# Mutating a minibinder against a bacterial nitrogen regulatory protein

Our target is a bacterial nitrogen regulatory protein: MTISALLSPDRIFIDTDISSKKRLLEFIANTVATQFDLSQVKLYNNLLDRERLGSTGLGKGFAIPHARLADLDITIACFIRLAQPVNFEAPDNQPVDLIFTIIIPENATDEHLEILSSLAKIFSQSEICDAIRKAGSGDEVARIIDLAEQ

Our starting minibinder is: MSDKKMMKIQAIIMQIIDEEDLFEEASKKFKGGNKKEVKKEIKKFVKILEELLEELIEILEED

Predicted structure:
Amino acid sequence: MTISALLSPDRIFIDTDISSKKRLLEFIANTVATQFDLSQVKLYNNLLDRERLGSTGLGKGFAIPHARLADLDITIACFIRLAQPVNFEAPDNQPVDLIFTIIIPENATDEHLEILSSLAKIFSQSEICDAIRKAGSGDEVARIIDLAEQ
Amino acid sequence: MSDKKMMKIQAIIMQIIDEEDLFEEASKKFKGGNKKEVKKEIKKFVKILEELLEELIEILEED
């Protein structure tokens, strides 16, 4: 329902050392597949397939990788703040260090649009992104996102 | 054009890409399908695109 309700402390990572978009998507797929006993290969391929349609970078260092998954009953979110930004082919040619990933059940089309709209609204606020970049813990990141939804 | 406005535009473009991809998947079932069901899927896709394009136009007209 809300963005903050989608996040679990187990899926908030800060200062992560990953050097490329493909390795980032692989890390996300491994994390989610392990926690939910899903196919890592299928999830990784679906994330890559979506990226090939066009970058999910929104600009100013923020990206929303996403994919649908057939055997999924709930929407899963994963947040990553990278130690070093990576090239994401974003429209402003800026590398990305803030990544909010969503994995959506195949049959949840309406939820998908609402989640993307909410994320764009929150992360288009430079003060929210600045606070997240300065956060000392994943719990602090979660609180910042929760407050931004109000 | 402001960075905030550009991010909103990019989000709508991303949503349009997602909806086209969903429709392409649905269209694979049109062969031999019920004509009423096919029309329903096309109308759903068109309606969603109209709403997204209208939102995009509104953002482009803001100052």

Every structure and outcome here is predicted by a model, and none is measured in an experiment.

Step 1. We begin with Q10L/M14I/E19R, in the binder's first helix. Gln10 lies against the target's Leu58 and Pro91, Met14 against its Thr56, Leu58, Ile64, His66 and Leu116, and Glu19 against its Leu113. The variant ranks far lower than the parent sequence, here the starting design. It has no reliable placement on the target, and we cannot single out a responsible mutation.

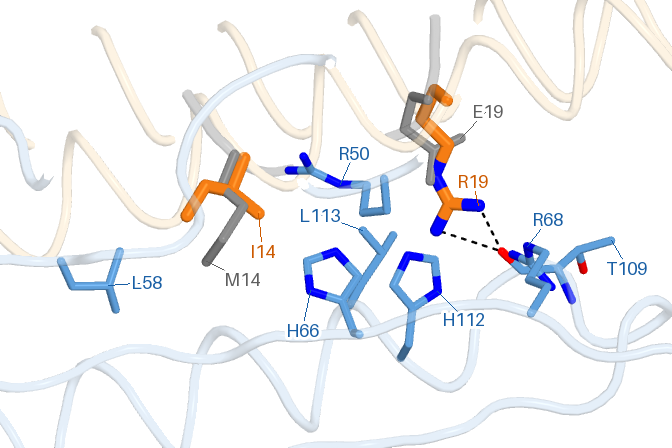
M14I/E19R is shown near target Arg50, Leu58, His66 and Leu113, with old side chains in gray, new ones in orange and target residues in blue. In every panel, a dashed line is a polar contact in that particular model; the text counts only contacts that most of the models share.

Step 2. M7I changes a first-helix methionine that touches the target's Leu58, Lys60, Phe62 and Ser124. Predicted affinity is essentially unchanged, so we keep methionine. Isoleucine gives up only Phe62, suggesting that either hydrophobic side chain can serve here.

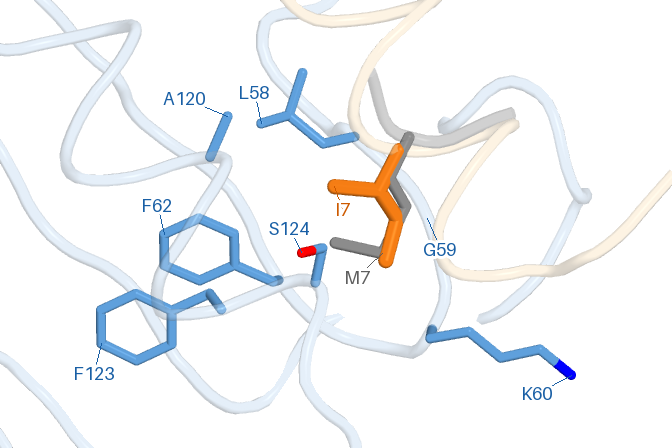
M7I is shown with target Leu58, Lys60, Phe62 and Ser124.

Step 3. Q10N shortens the amide that rests on the target's loop residues Leu58 and Pro91. The calculation favors it, and it enters the parent sequence. Asn10 keeps both contacts and adds a hydrogen bond to the backbone of Leu58. The shorter side chain probably holds its amide at a better distance from that loop.

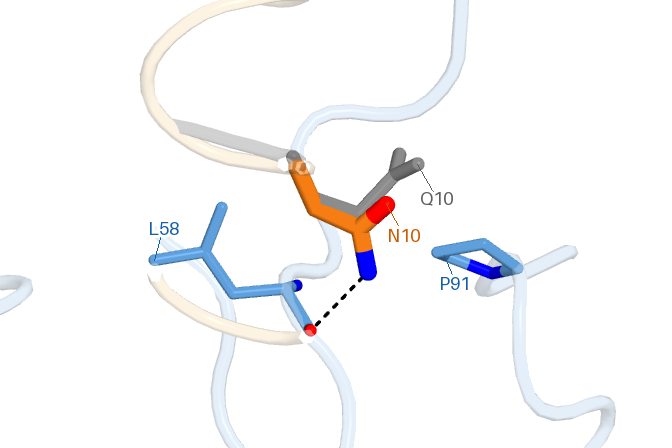
Q10N is shown with target Leu58 and Pro91.

Step 4. Next comes D3F/K4S/E19Q. Asp3 contacts the target's Lys60, Lys4 its Ser124, and Glu19 its Leu113. Predicted affinity is much lower. Phe3 spreads across target Lys60, Ser124 and Ser126, and Ser4 hydrogen-bonds to Ser124, while Gln19 only grazes Leu113. Removing two acidic groups may outweigh the new contacts, though this step cannot separate the mutations.

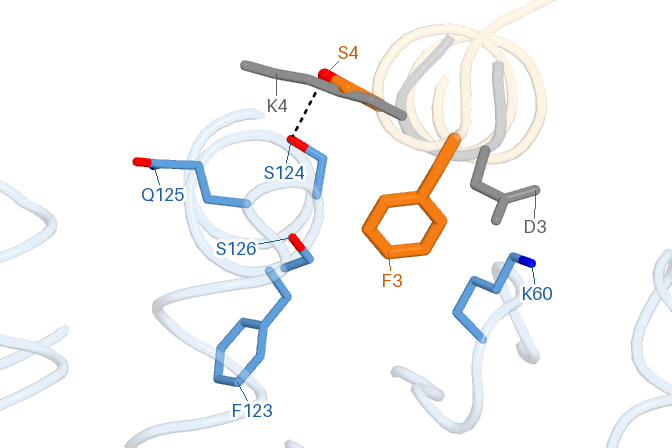
D3F/K4S is shown with target Lys60, Ser124 and Ser126.

Step 5. M14H puts a polar ring in place of the methionine lying among the target's Thr56, Leu58, Ile64, His66 and Leu116. This one ranks lower. His14 hydrogen-bonds to target Arg50 and the backbone of Ser55, but of the old partners it keeps only Thr56. The binder's Met7 gains target Phe123, while Asn10 loses Pro91 and Ala11 loses Leu58. The new hydrogen bonds apparently do not repay the disturbed packing.

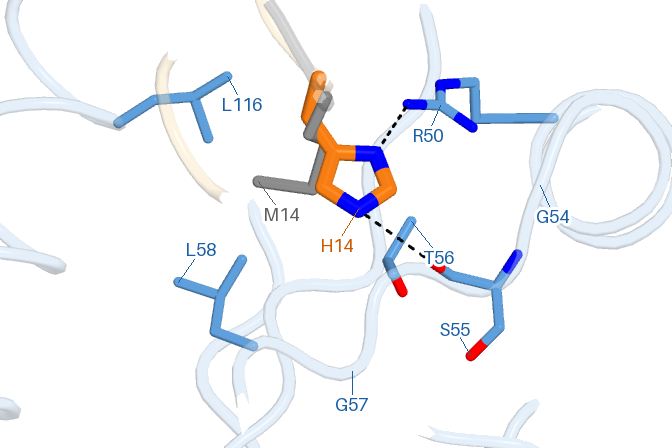
M14H is shown with target Arg50, Ser55, Thr56 and Leu58.

Step 6. I17T alters the first-helix residue that leans on the target's Leu53. The ranking hardly moves, and isoleucine stays. Threonine still reaches Leu53, so a smaller branched side chain seems sufficient.

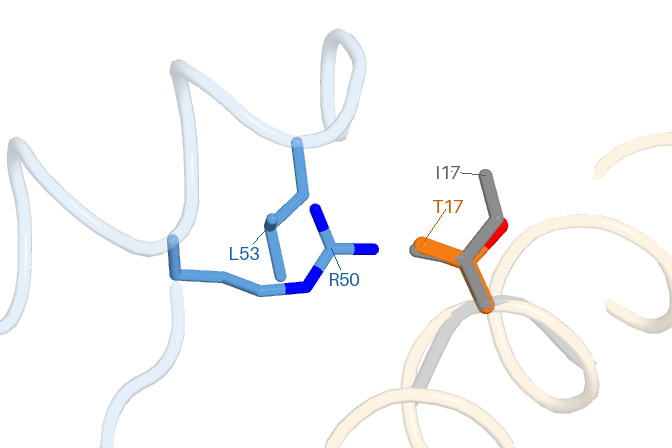
I17T is shown with target Arg50 and Leu53.

Step 7. Now we take E19Q alone, neutralizing the glutamate beside the target's Leu113. The calculation strongly disfavors it. Gln19 scarcely meets Leu113, and the binder's Asp21 loses target Leu53. Those changes hardly explain so large a drop; the charge may matter, although Glu19 shows no salt bridge to the target. This mutation could account for much of step 4.

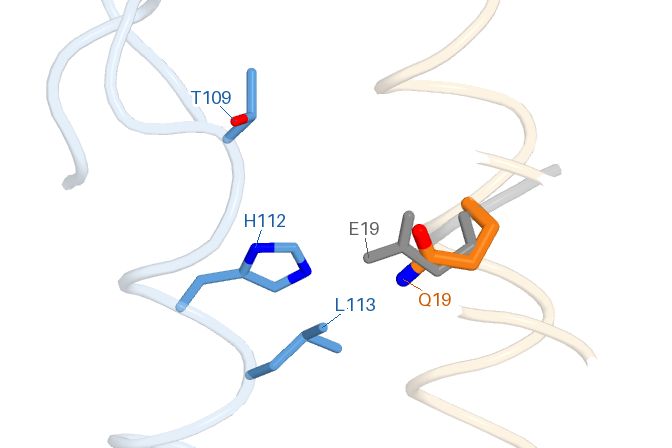
E19Q is shown with target Thr109, His112 and Leu113.

Step 8. A11V enlarges a first-helix alanine whose only target partner is Leu58. Predicted affinity is higher, and valine joins Asn10 in the parent sequence. Val11 keeps Leu58 and reaches Leu116 and Ala120 on a target helix, probably filling hydrophobic space that alanine leaves empty. Nearby, the binder's Met7 trades target Gly59 for Phe123, and Met14 loses Ile64.

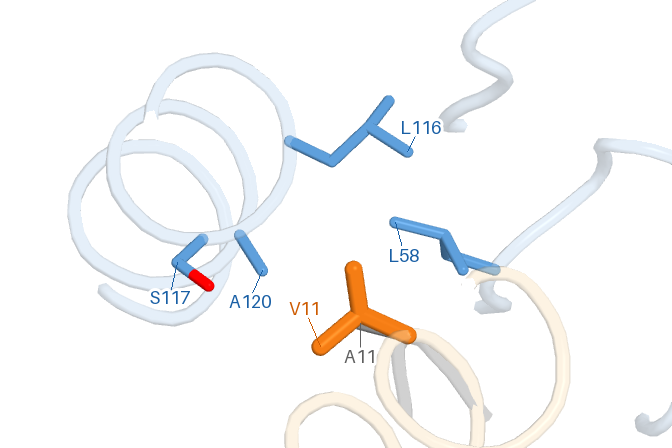
A11V is shown with target Leu58, Leu116 and Ala120.

Step 9. K36E reverses a charge in the binder's second helix, where the lysine has no lasting contact with the target. The variant ranks about level with the parent sequence, and we leave it behind. Glutamate finds no partner either, which likely explains the indifference.

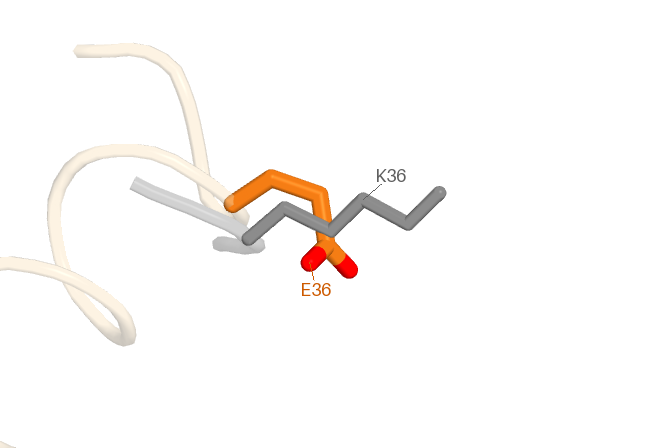
K36E is shown with no target residue near enough to draw.

Step 10. Consider D3S/M7L/L22P. Asp3 forms a salt bridge with the target's Lys60, Met7 touches its Leu58, Phe123 and Ser124, and Leu22 touches its Arg68 and Thr109. The combination ranks far lower, and the model cannot settle on a bound arrangement. Serine cannot form the salt bridge and proline tends to disrupt helices, so both are suspects, but neither is tested alone.

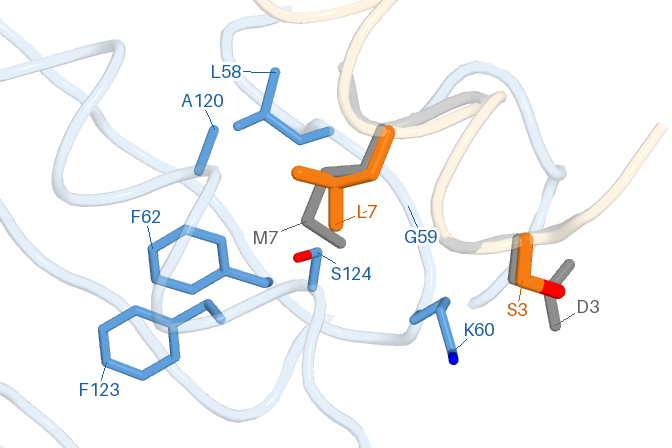
D3S/M7L is shown with target Leu58, Lys60, Phe123 and Ser124.

Step 11. V46I adds a carbon to a second-helix residue that makes no persistent target contact. The calculation has no real preference, so valine remains. Ile46 is likewise off the interface, and although the binder's Gln15 loses target Leu116, that seems to cost little.

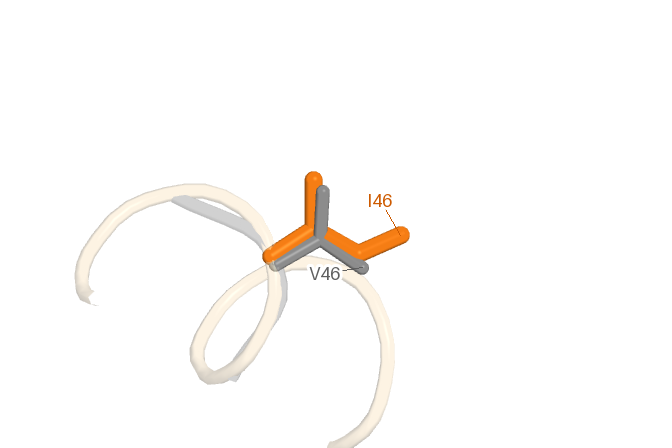
V46I is shown with no target residue within drawing range.

Step 12. Q15W/D18N/L22Y changes a largely polar stretch of the first helix. Gln15 touches the target's Leu113 and Leu116 and hydrogen-bonds to Ser117 and the Leu113 backbone. Asp18 makes a salt bridge to target Arg50 and hydrogen bonds to His66 and His112, while Leu22 meets Arg68 and Thr109. Predicted affinity is far lower, and no dependable complex emerges. Plausibly, tryptophan cannot reproduce glutamine's hydrogen bonds, and neutral asparagine forfeits the salt bridge, but their shares are unknown.

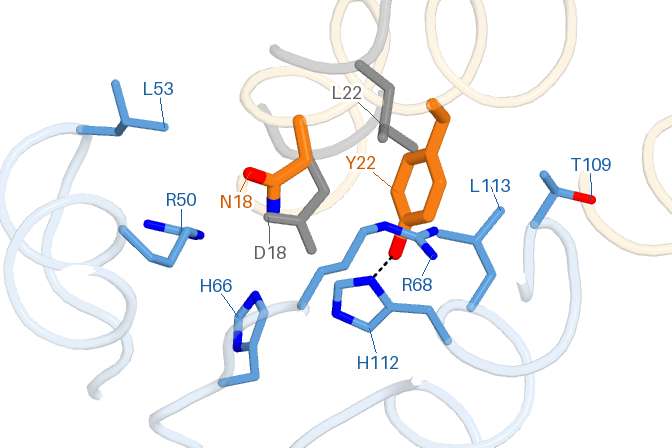
D18N/L22Y is shown with target Arg50, His66, Arg68 and His112.

Step 13. We turn to M14V/Q15M/E19M. Met14 contacts the target's Thr56, Leu58, His66 and Leu116, Gln15 hydrogen-bonds to its Leu113 and Ser117, and Glu19 rests on Leu113. The set is disfavored by the calculation. Val14 gives up methionine's packing and hydrogen-bonds through its own backbone to target Arg50. Met15 covers Leu113, Leu116 and Ser117 without hydrogen bonds, and Met19 only brushes Leu113. Elsewhere the binder picks up contacts with target Gln125, Arg50 and His112, while its Asp21 loses Leu53. Given step 7, removing Glu19 is a likely contributor.

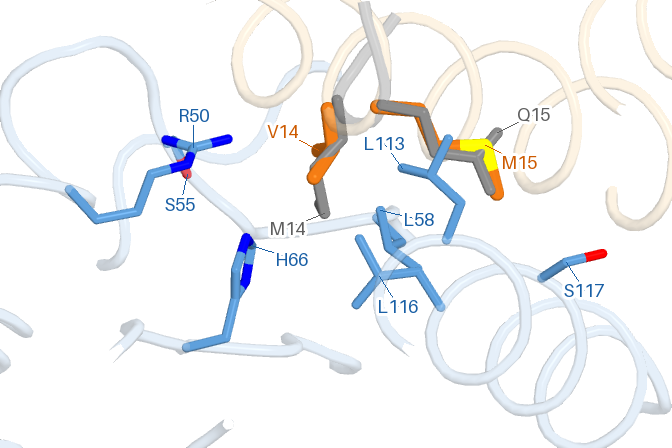
M14V/Q15M is shown with target Arg50, Leu58, Leu113 and Ser117.

Step 14. M14G removes the side chain that spans the target's Thr56, Leu58, His66 and Leu116. The design ranks much lower. Gly14 is left with a glancing contact to target Arg50. It probably both leaves a gap and loosens the binder's helix, since glycine is so flexible.

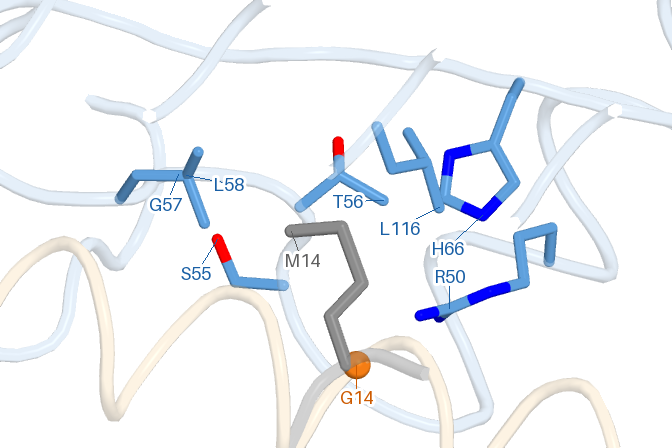
M14G is shown with target Arg50, Thr56, Leu58, His66 and Leu116.

Step 15. M7I/M14V/L49M pairs two first-helix mutations with one in the second helix. Met7 touches the target's Leu58, Phe123 and Ser124, Met14 touches its Thr56, Leu58, His66 and Leu116, and Leu49 has no stable partner there. Predicted affinity is higher, and all three pass into the parent sequence. Ile7 contacts target Leu58, Ala120 and Ser124, the Val14 backbone again hydrogen-bonds to Arg50, and Met49 stays off the interface. The binder's Met6 gains target Lys60 and Asp92, and Ile17 gains Arg50, while Gln15 loses Leu116. The shorter branched residues may let the helix seat differently, but no single mutation can take the credit. M7I alone is neutral in step 2, and M14V belongs to a disfavored set in step 13, so context seems to matter.

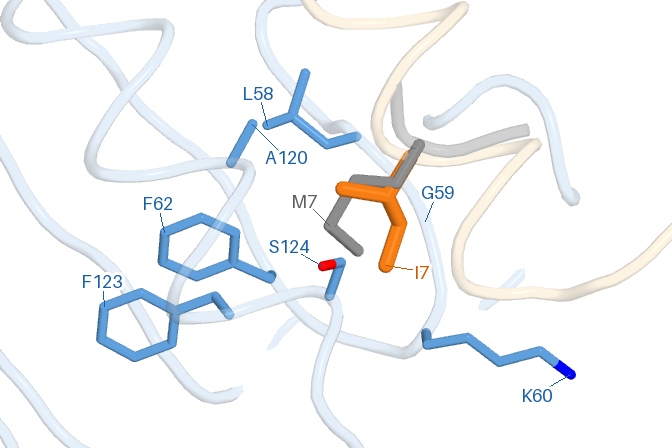
M7I is shown with target Leu58, Ala120, Phe123 and Ser124.

Step 16. With I7N/V14N/I17L, we change Ile7, which sits against the target's Leu58, Ala120 and Ser124; Val14, whose backbone bonds to its Arg50; and Ile17, which touches Arg50 and Leu53. The calculation strongly disfavors the result and gives no trustworthy placement. Two polar amides on a largely hydrophobic helix face are a plausible cause, though we cannot separate them from I17L.

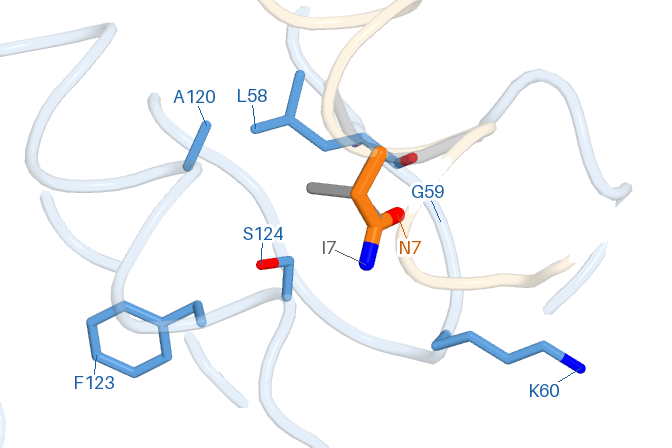
I7N is shown overlaid on the parent's pose, with target Leu58, Ala120 and Ser124.

Step 17. L22Y puts an aromatic ring where leucine meets Arg68, on a target strand. Predicted affinity stays about the same, so leucine is kept. Tyr22 retains Arg68 and adds target Thr109, while the binder's Met6 loses Lys60. The position seems to tolerate bulk, which suggests that the drop in step 12 owes more to the other two mutations.

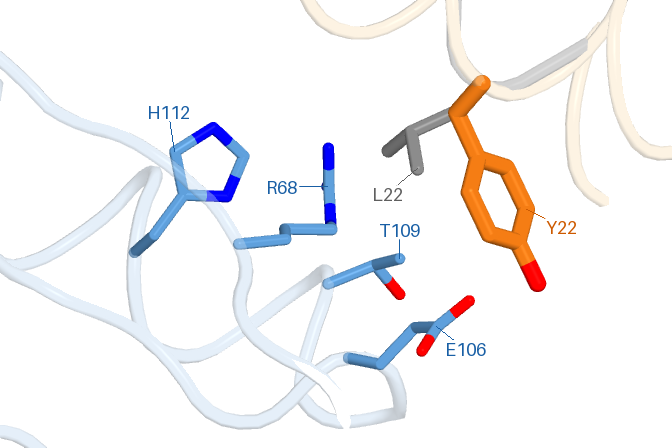
L22Y is shown with target Arg68 and Thr109.

The best design comes from step 15 and carries M7I/Q10N/A11V/M14V/L49M. It ranks far higher than the starting design, with a confidently predicted interface.

Its sequence is: MSDKKMIKINVIIVQIIDEEDLFEEASKKFKGGNKKEVKKEIKKFVKIMEELLEELIEILEED

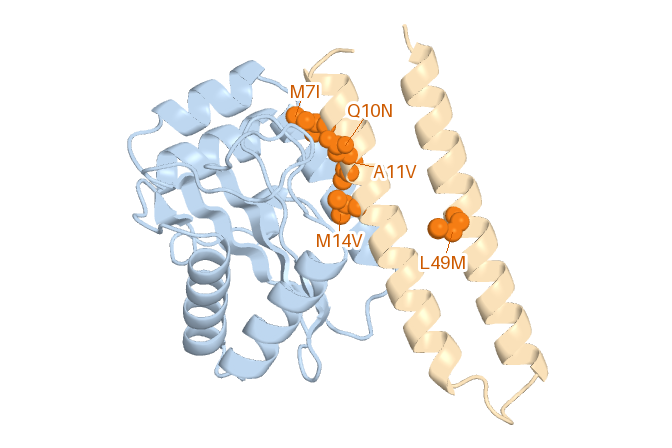
The whole final complex is shown with the target in pale blue, the binder in pale orange and side chains that differ from the start as orange spheres.

So what does this target want? The predictions favor a binder whose first helix carries the interface, with hydrophobic side chains around the target's Leu58, Leu116 and Ala120: isoleucine or methionine at position 7, and valine rather than alanine at 11. Position 10 does better with asparagine, which bonds to the Leu58 backbone. Position 14 accommodates methionine or, in suitable company, valine, while glycine and histidine are disfavored.

The predictions also favor keeping the polar residues around that patch. The evidence is clearest for the binder's Glu19, where even glutamine is costly. Asp3 pairs with target Lys60, Gln15 with Leu113 and Ser117, and Asp18 with Arg50, His66 and His112, though these are only ever mutated in combinations. Positions 17 and 22 tolerate threonine and tyrosine respectively, and the single mutations in the second helix change little. The things to avoid are removing the interface's acidic groups, making its hydrophobic face polar, and putting glycine or, probably, proline into the contacting helix.